The target is an antitoxin Xre/MbcA/ParS toxin-binding domain-containing protein from the Telluria group, possibly just one domain of it. Its site combines a small hydrophobic patch with several charged side chains.

Target sequence: MLGAVQLDLLEDVMDKYVRAYLTEPLERVGAIRDGVEQAELVALAADLNISVQSLRKALRVKGGAYRCSADASERILGLMALIGQVDTMVHRHNPDAKFGAAAWLGNWLNNPVGALGGIRPASLLDTMAGMAILSNLLALSGSGAFA

The starting design is a 94-residue minibinder: SKLIQQLAQLERRVARATSRLKRLPDGGEREKILEEVGEELDEVEEELDKLEKEIDDEDPDDDQKETKRDEEAYLRLVNRKLRKARRLYRAAAQ

This is the structural model for those sequences.
Amino acid sequence: MLGAVQLDLLEDVMDKYVRAYLTEPLERVGAIRDGVEQAELVALAADLNISVQSLRKALRVKGGAYRCSADASERILGLMALIGQVDTMVHRHNPDAKFGAAAWLGNWLNNPVGALGGIRPASLLDTMAGMAILSNLLALSGSGAFA
Amino acid sequence: SKLIQQLAQLERRVARATSRLKRLPDGGEREKILEEVGEELDEVEEELDKLEKEIDDEDPDDDQKETKRDEEAYLRLVNRKLRKARRLYRAAAQ
Repeated sequence: MLGAVQLDLLEDVMDKYVRAYLTEPLERVGAIRDGVEQAELVALAADLNISVQSLRKALRVKGGAYRCSADASERILGLMALIGQVDTMVHRHNPDAKFGAAAWLGNWLNNPVGALGGIRPASLLDTMAGMAILSNLLALSGSGAFA
Repeated sequence: SKLIQQLAQLERRVARATSRLKRLPDGGEREKILEEVGEELDEVEEELDKLEKEIDDEDPDDDQKETKRDEEAYLRLVNRKLRKARRLYRAAAQ
């Protein structure tokens, strides 16, 4: 169980993910075109508790550049939005929930899922169509799967 | 990497400090919160300096050079957030 100080820190980190989930479509297009900073990808990997190298492979993101390409940034922001979706769903059912949405999702991404025919959700992060499949799967699962 | 996870914890501390500065009350608790935030930012800066030295001292082989570059990029991101928090602090302390 996380202590009160650690829970407060998790809530502050989640603001950017919930924001990514709730961003208006035109604002999202702008963020994609500007490009996500490479350092933000590193921070995302840390929050998911997976290696940066594994995340780059899953999202098809090249390292080295200060800002990621628009194509890669769309997938990065999509994954951030999935974290925000999970956090929002949990808090809709239990507003006082203490829940690490990023760490939970990072673990979920690497475990085979029966609803997907036994494939790992991480294998679908390389396309926006795959992202949509994961978003719908999470929505159908409801908040009970996040306990 | 362990260093990336330590940077993540420091980023979270900076984010919380920034949130507290944005929500400062006008009443009697204001000065106490400012003192706490100032001490927290000082502690974060001290820890960042230690991590910077550890990252600088790394002598990675070819396979690990990308990790060092990631650590350096993340360190710069966290330092940028710390500087922003200190500007908010100075504005609030006036």

The target's helical residues Ala39, Val42 and Ala43 form the patch, with Glu37, Glu40 and Arg56 supplying charge. Binder helix 3 lies across it: Ala73 packs against target Ala39, Tyr74 against Val42 and Ala43, and Leu77 against Ala39 and Glu40. Binder Glu66 and Asp70 form salt bridges to target Arg56, Arg80 pairs with Glu37, and Thr67 hydrogen-bonds to Gln53. From binder helix 1, Ile4 touches target Val42, while Arg12 meets Leu9, Val13 and Asp47.

Every structure and outcome here comes from computation, with nothing measured experimentally. Each trial is built on and compared with the reference, the best design up to that point.

Trial 1, D70Y+A93L, scores far below the starting design. Binder Asp70 had both touched target Val42 and paired with Arg56, whereas Ala93 had no steady contact. The variant cannot be placed reliably on the target. Trading a compact carboxylate for a bulky neutral ring is the likelier cause, although the replacements are not separated.

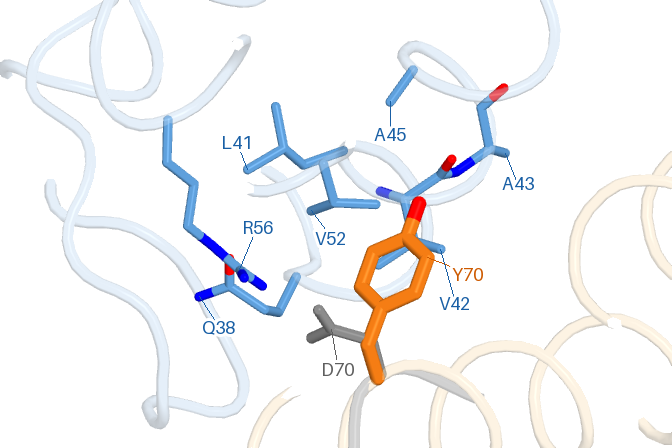
D70Y laid onto the earlier pose near target Val42 and Arg56, with the old side chain gray, the new one orange and target residues blue. Throughout, dashed lines are the polar contacts of just the one model drawn; the text follows the consensus of the predictions, so the two can differ.

Trial 2, G27S+T67D+E72Q, scores above the reference and takes its place. Binder position 27, in a loop, and position 72, in helix 3, make no steady target contact before or after. Position 67 actually loses its hydrogen bond to target Gln53, so the contacts do not explain the gain.

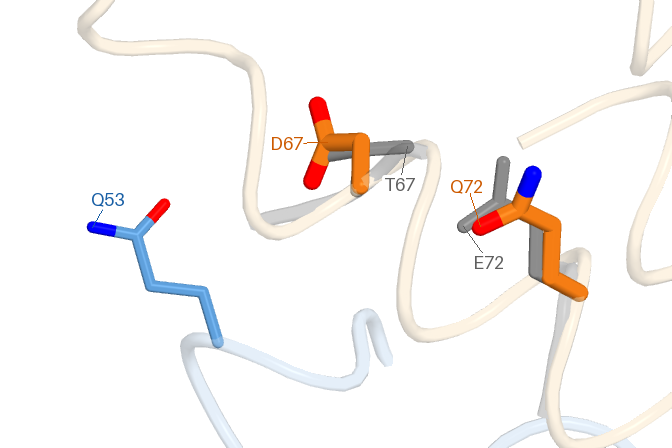
T67D and E72Q, shown with target Gln53.

With I4L+K81L, trial 3 falls far below the reference. Binder Ile4 had packed against target Val42, and Lys81 sat near the like-charged target Lys16. Removing that repulsion sounds helpful, yet no dependable pose emerges. Leucine's different branching may fit Val42 poorly, or Lys81 may matter in a way its contacts do not reveal.

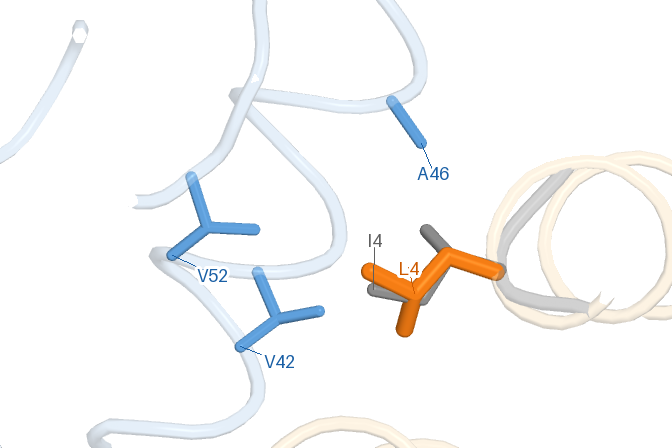
I4L laid onto the earlier pose beside target Val42, Ala46 and Val52.

Trial 4 introduces E66Q+Y74K and scores far below the reference. The binder gives up Glu66's salt bridge to target Arg56 and the ring that covered Val42 and Ala43, and its placement becomes uncertain. Lysine would bring a charge onto a nonpolar surface, a plausible source of trouble.

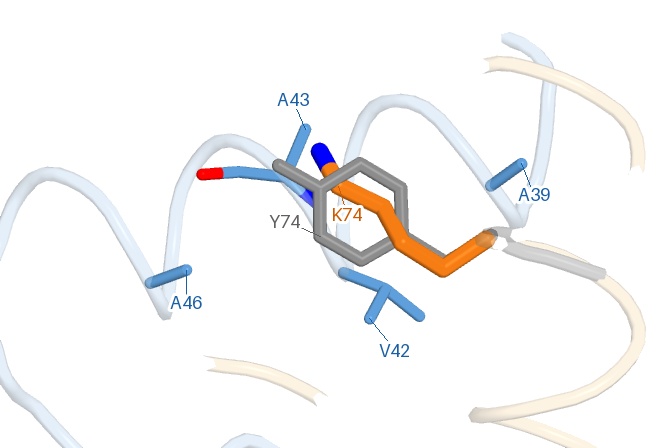
Y74K laid onto the earlier pose by target Ala39, Val42, Ala43 and Ala46.

R13E+A73E+L77A puts trial 5 far below the reference. Binder Arg13 had rested on target Leu9, Ala73 on Ala39, and Leu77 on Ala39 and Glu40. No convincing complex is predicted. Shortening the leucine probably removes packing, while glutamate at 73 adds negative charge near an already acidic part of the target.

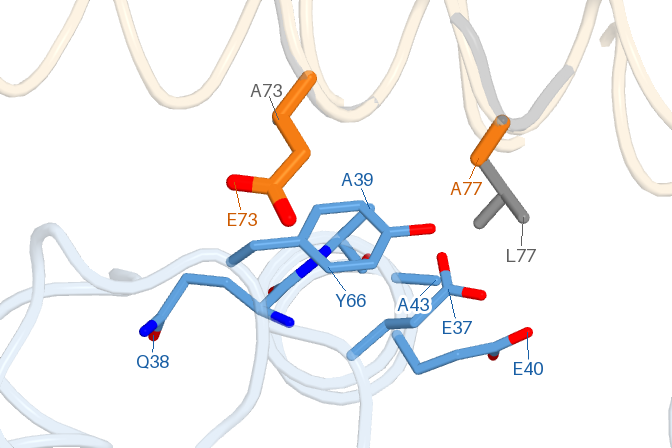
L77A and A73E laid onto the earlier pose near target Glu37, Ala39 and Glu40.

Trial 6, R12Q+R13V+K81I, comes in far below the reference. Binder Arg12 had lain along target Leu9, Leu10 and Val13 and paired with Asp47, Arg13 had touched Leu9, and Lys81 had been close to Lys16. The model finds no reliable arrangement. Arginine offers a long aliphatic stem as well as a charge, so losing two may cost considerable packing.

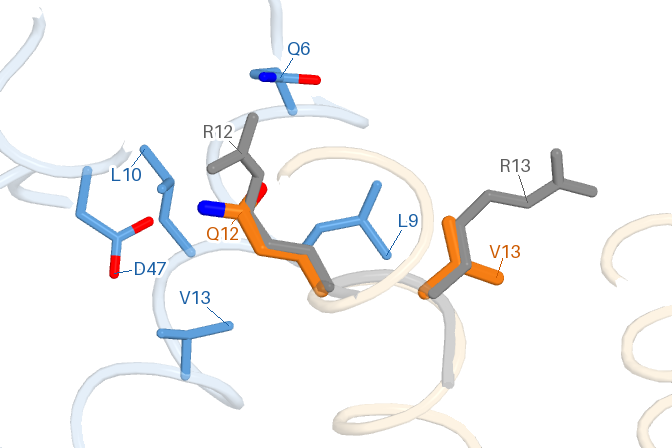
R12Q and R13V laid onto the earlier pose near target Leu9, Leu10, Val13 and Asp47.

Trial 7, E11K+R12N+E66T, scores level with the reference, which stays. Binder Asn12 loses the arginine's contacts, and Thr66 only grazes target Arg56. Binder position 11 trades a salt bridge with target Lys16 for one with Asp47, though its new positive charge remains near Lys16. As the pose shifts, binder Leu88 reaches target Leu9 and Lys81 moves away from Lys16. These gains may offset the losses, showing that Arg12 and Glu66 are replaceable in at least one setting.

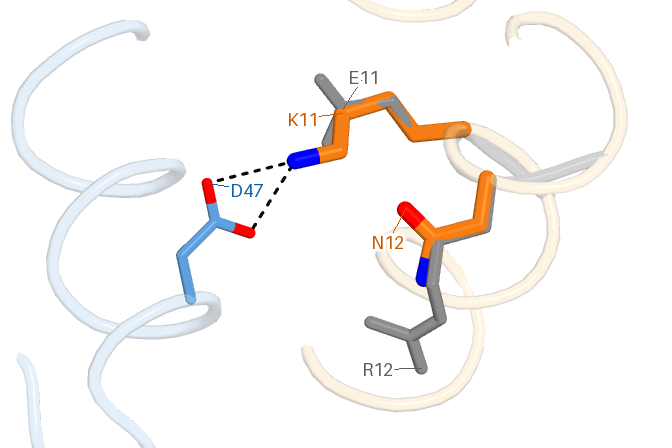
R12N and E11K with target Asp47, the old binder laid onto the new pose.

In trial 8, A15S+D70R scores far below the reference. Binder Ala15 had packed against target Asp12, and Asp70 against Val42 while pairing with Arg56. The variant has no trustworthy pose. Charge reversal at 70 would set arginine against arginine, which seems more disruptive than the added hydroxyl at 15.

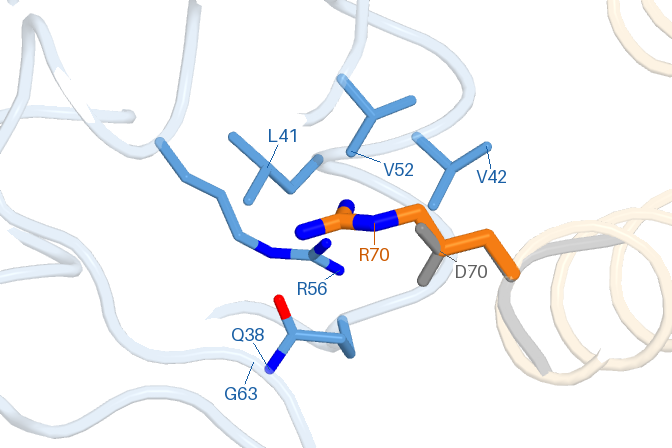
D70R laid onto the earlier pose near target Val42, Val52 and Arg56.

Trial 9 combines R13Y+D70Y+R80L and scores below the reference. Binder position 13 loses target Leu9, and the salt bridges from 70 to Arg56 and from 80 to Glu37 disappear. The binder adopts a different pose, with Tyr70 on target Leu22 and Leu80 on target Glu11, Met14 and Val18. These new contacts apparently do not repay the loss of the original site.

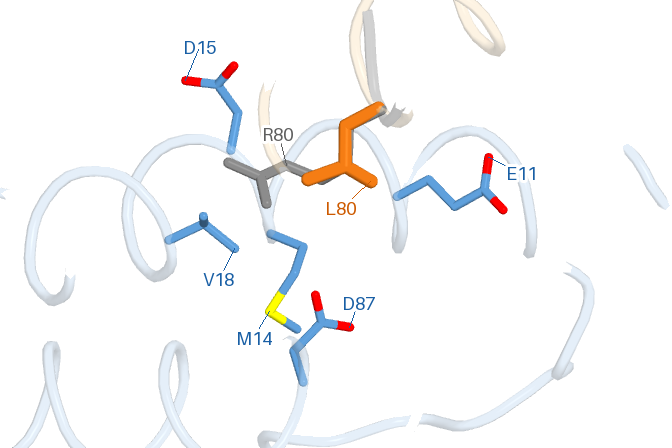
R80L near target Glu11, Met14 and Val18, the old binder laid onto the new pose.

Trial 10, E46K+N79R, rises above the reference and is carried forward. Neither binder position, 46 in helix 2 or 79 in helix 3, touches the target steadily in either design. The added positive charge might complement the target's acidic residues from a distance, or the fold might benefit, but no direct contact accounts for the result.

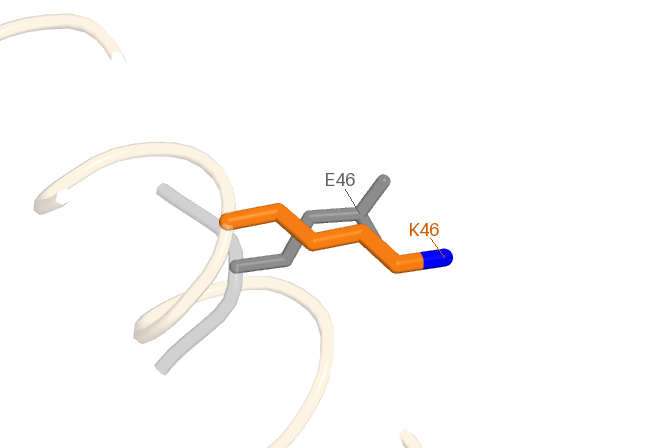
E46K, with no target residue close enough to be drawn.

Y74F+R80W leaves trial 11 far below the reference. Binder Phe74 keeps the tyrosine's packing on target Val42 and Ala43, whereas Trp80 gives up the salt bridge to Glu37 and finds no steady partner. This points toward position 80, although the missing hydroxyl at 74 could also contribute.

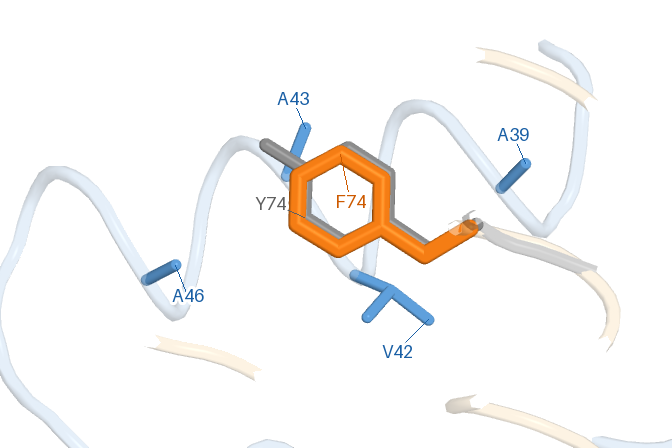
Y74F beside target Ala39, Val42, Ala43 and Ala46.

Trial 12, R16V+L77V, scores far below the reference. Binder position 16 has no steady contact either way. Val77 still touches target Ala39 but no longer reaches Glu40, the pose shifts, and binder Glu11 loses its salt bridge to target Lys16. Valine may be too short here, and both new valines are less suited to a helix than the residues they replace.

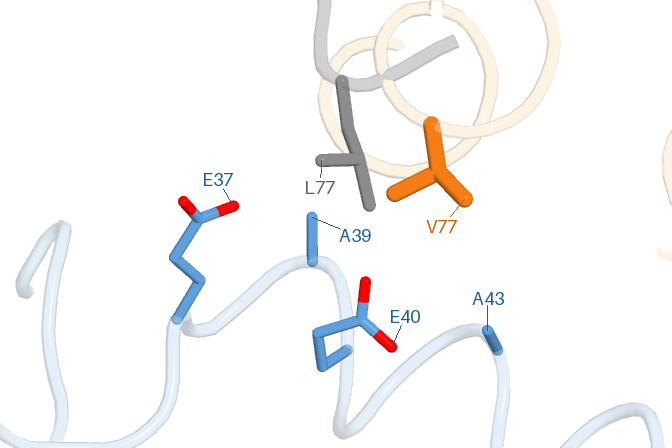
L77V near target Glu37, Ala39, Glu40 and Ala43.

For trial 13, D70H+R80P, the score is far below the reference. The binder's salt bridges from these positions to target Arg56 and Glu37 are gone, and it settles differently, with His70 on target Leu22 and Pro80 on target Glu11. Proline cannot donate a backbone hydrogen bond, so it may also distort helix 3.

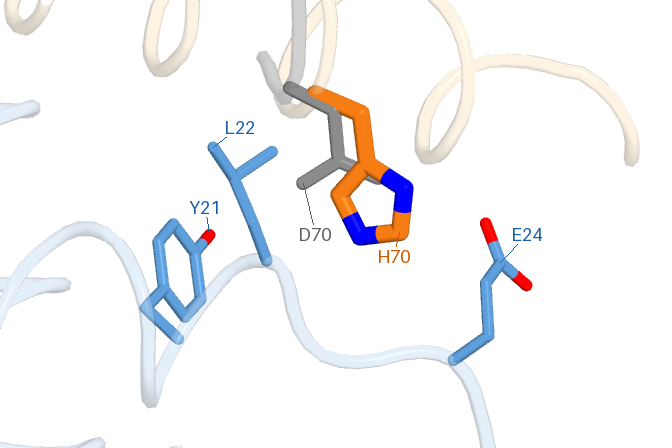
D70H near target Tyr21, Leu22 and Glu24, the old binder laid onto the new pose.

Trial 14, A73P+Y74W, lands far below the reference. Both binder positions leave the target patch of Ala39, Val42 and Ala43. In the new pose, Pro73 meets target Leu22 and Thr88, and Trp74 meets Arg19 and Leu22. A helix-breaking residue beside a larger ring probably spoils the original fit.

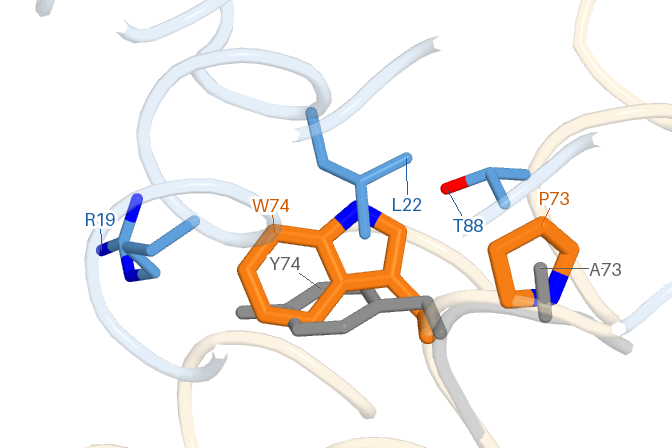
Y74W and A73P with target Arg19, Leu22 and Thr88, the old binder laid onto the new pose.

Trial 15 makes E11D+D67V, scores above the reference and succeeds it. The shorter binder Asp11 loses the salt bridge to target Lys16 and only brushes Ala43. Binder Asp67, which in the reference had regained a hydrogen bond to target Gln53, becomes a valine with no steady contact. The contacts leave the gain unexplained, but evidently neither polar interaction is essential in the model.

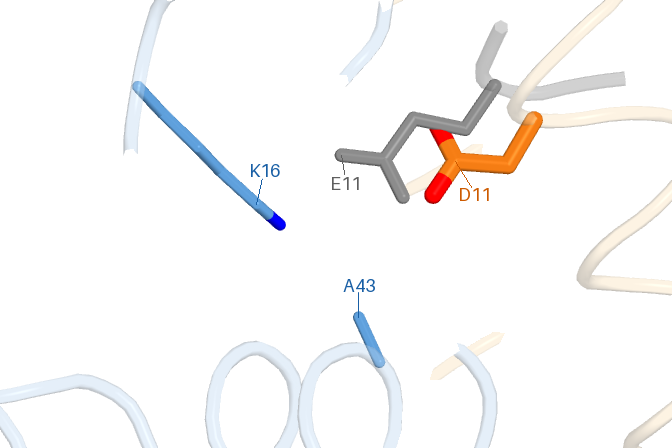
E11D with target Lys16 and Ala43.

With E39K+A73L, trial 16 scores about even with the reference and is not kept. Binder position 39, in helix 2, stays clear of the target. Binder Leu73 retains the contact with target Ala39 and adds Gln38. There seems to be room for a larger nonpolar side chain, without a clear reward.

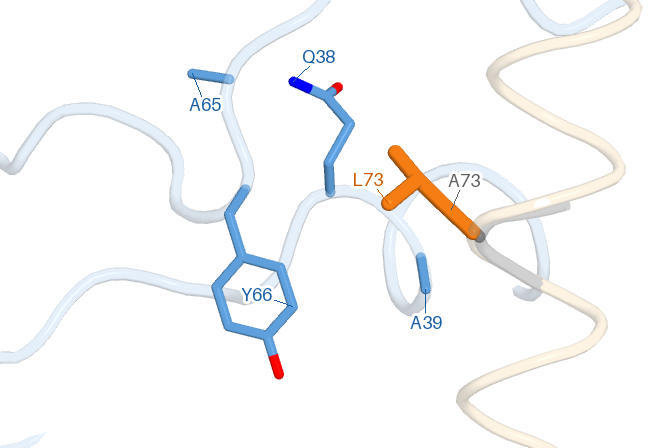
A73L near target Gln38, Ala39, Ala65 and Tyr66.

Trial 17, D70E+L77P, scores far below the reference. Binder Asp70's contacts with target Val42 and Arg56, and Leu77's with Ala39 and Glu40, give way to an unresolved pose. Glutamate preserves the charge, but the accompanying proline removes packing and probably disrupts the helix, so this says little about glutamate alone.

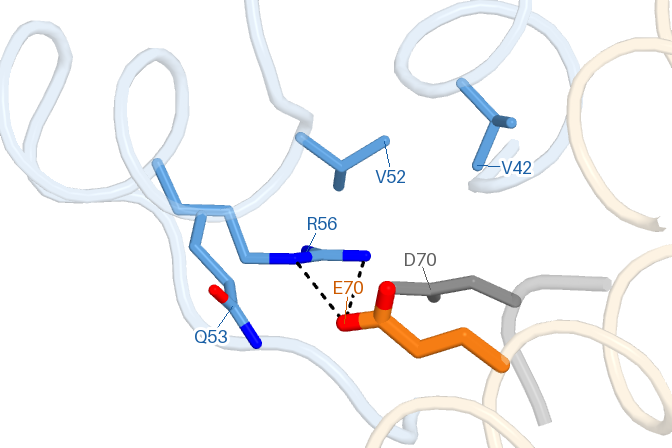
D70E with target Val42, Val52, Gln53 and Arg56.

D70V+R80N drops trial 18 far below the reference. Neither new binder residue has the charge to form the former salt bridges to target Arg56 and Glu37, and no pose is predicted with confidence. Valine could in principle pack against target Val42, but that apparently does not suffice in this combination.

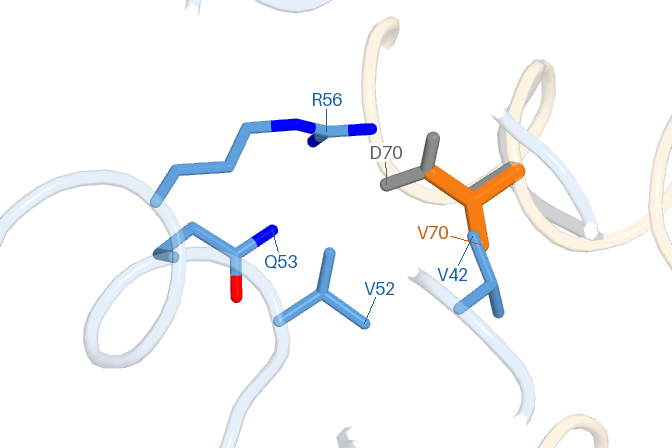
D70V laid onto the earlier pose near target Val42, Val52, Gln53 and Arg56.

The best design overall comes from trial 15 and scores far above the start, with a confidently predicted interface. It carries E11D+G27S+E46K+T67V+E72Q+N79R.

Final sequence: SKLIQQLAQLDRRVARATSRLKRLPDSGEREKILEEVGEELDEVEKELDKLEKEIDDEDPDDDQKEVKRDEQAYLRLVRRKLRKARRLYRAAAQ

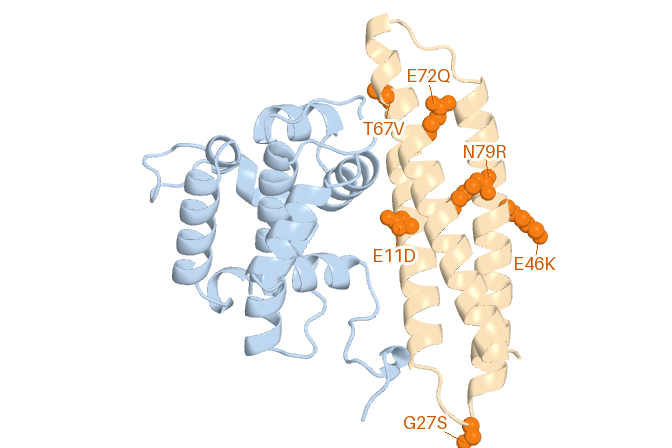
The whole final complex, with the target pale blue, the binder pale orange and side chains that differ from the start as orange spheres.

The predictions favor a binder that covers the target's hydrophobic patch with an intact helix and pairs with the charges on either side. That means a small or aliphatic residue at binder position 73 against target Ala39, an aromatic ring like Tyr74 over Val42 and Ala43, and Leu77 reaching Ala39 and Glu40. They favor acidic Asp70 facing target Arg56, supported by the more replaceable Glu66, and basic Arg80 facing target Glu37. In helix 1, Ile4 and Arg12 add packing on target Val42 and Val13.

Every variant altering binder position 70, 74, 77 or 80 scores below its reference, although each also carries another replacement, so individual blame remains an inference. The predictions argue against prolines in helix 3, new charges over the patch, shortening Leu77 and removing the charges at 70 and 80. Even binder Lys81, despite its like-charged neighbor on the target, survives both hydrophobic alternatives tried. The modelled gains all come from replacements at the edge of the interface or away from it, with the central contacts left in place.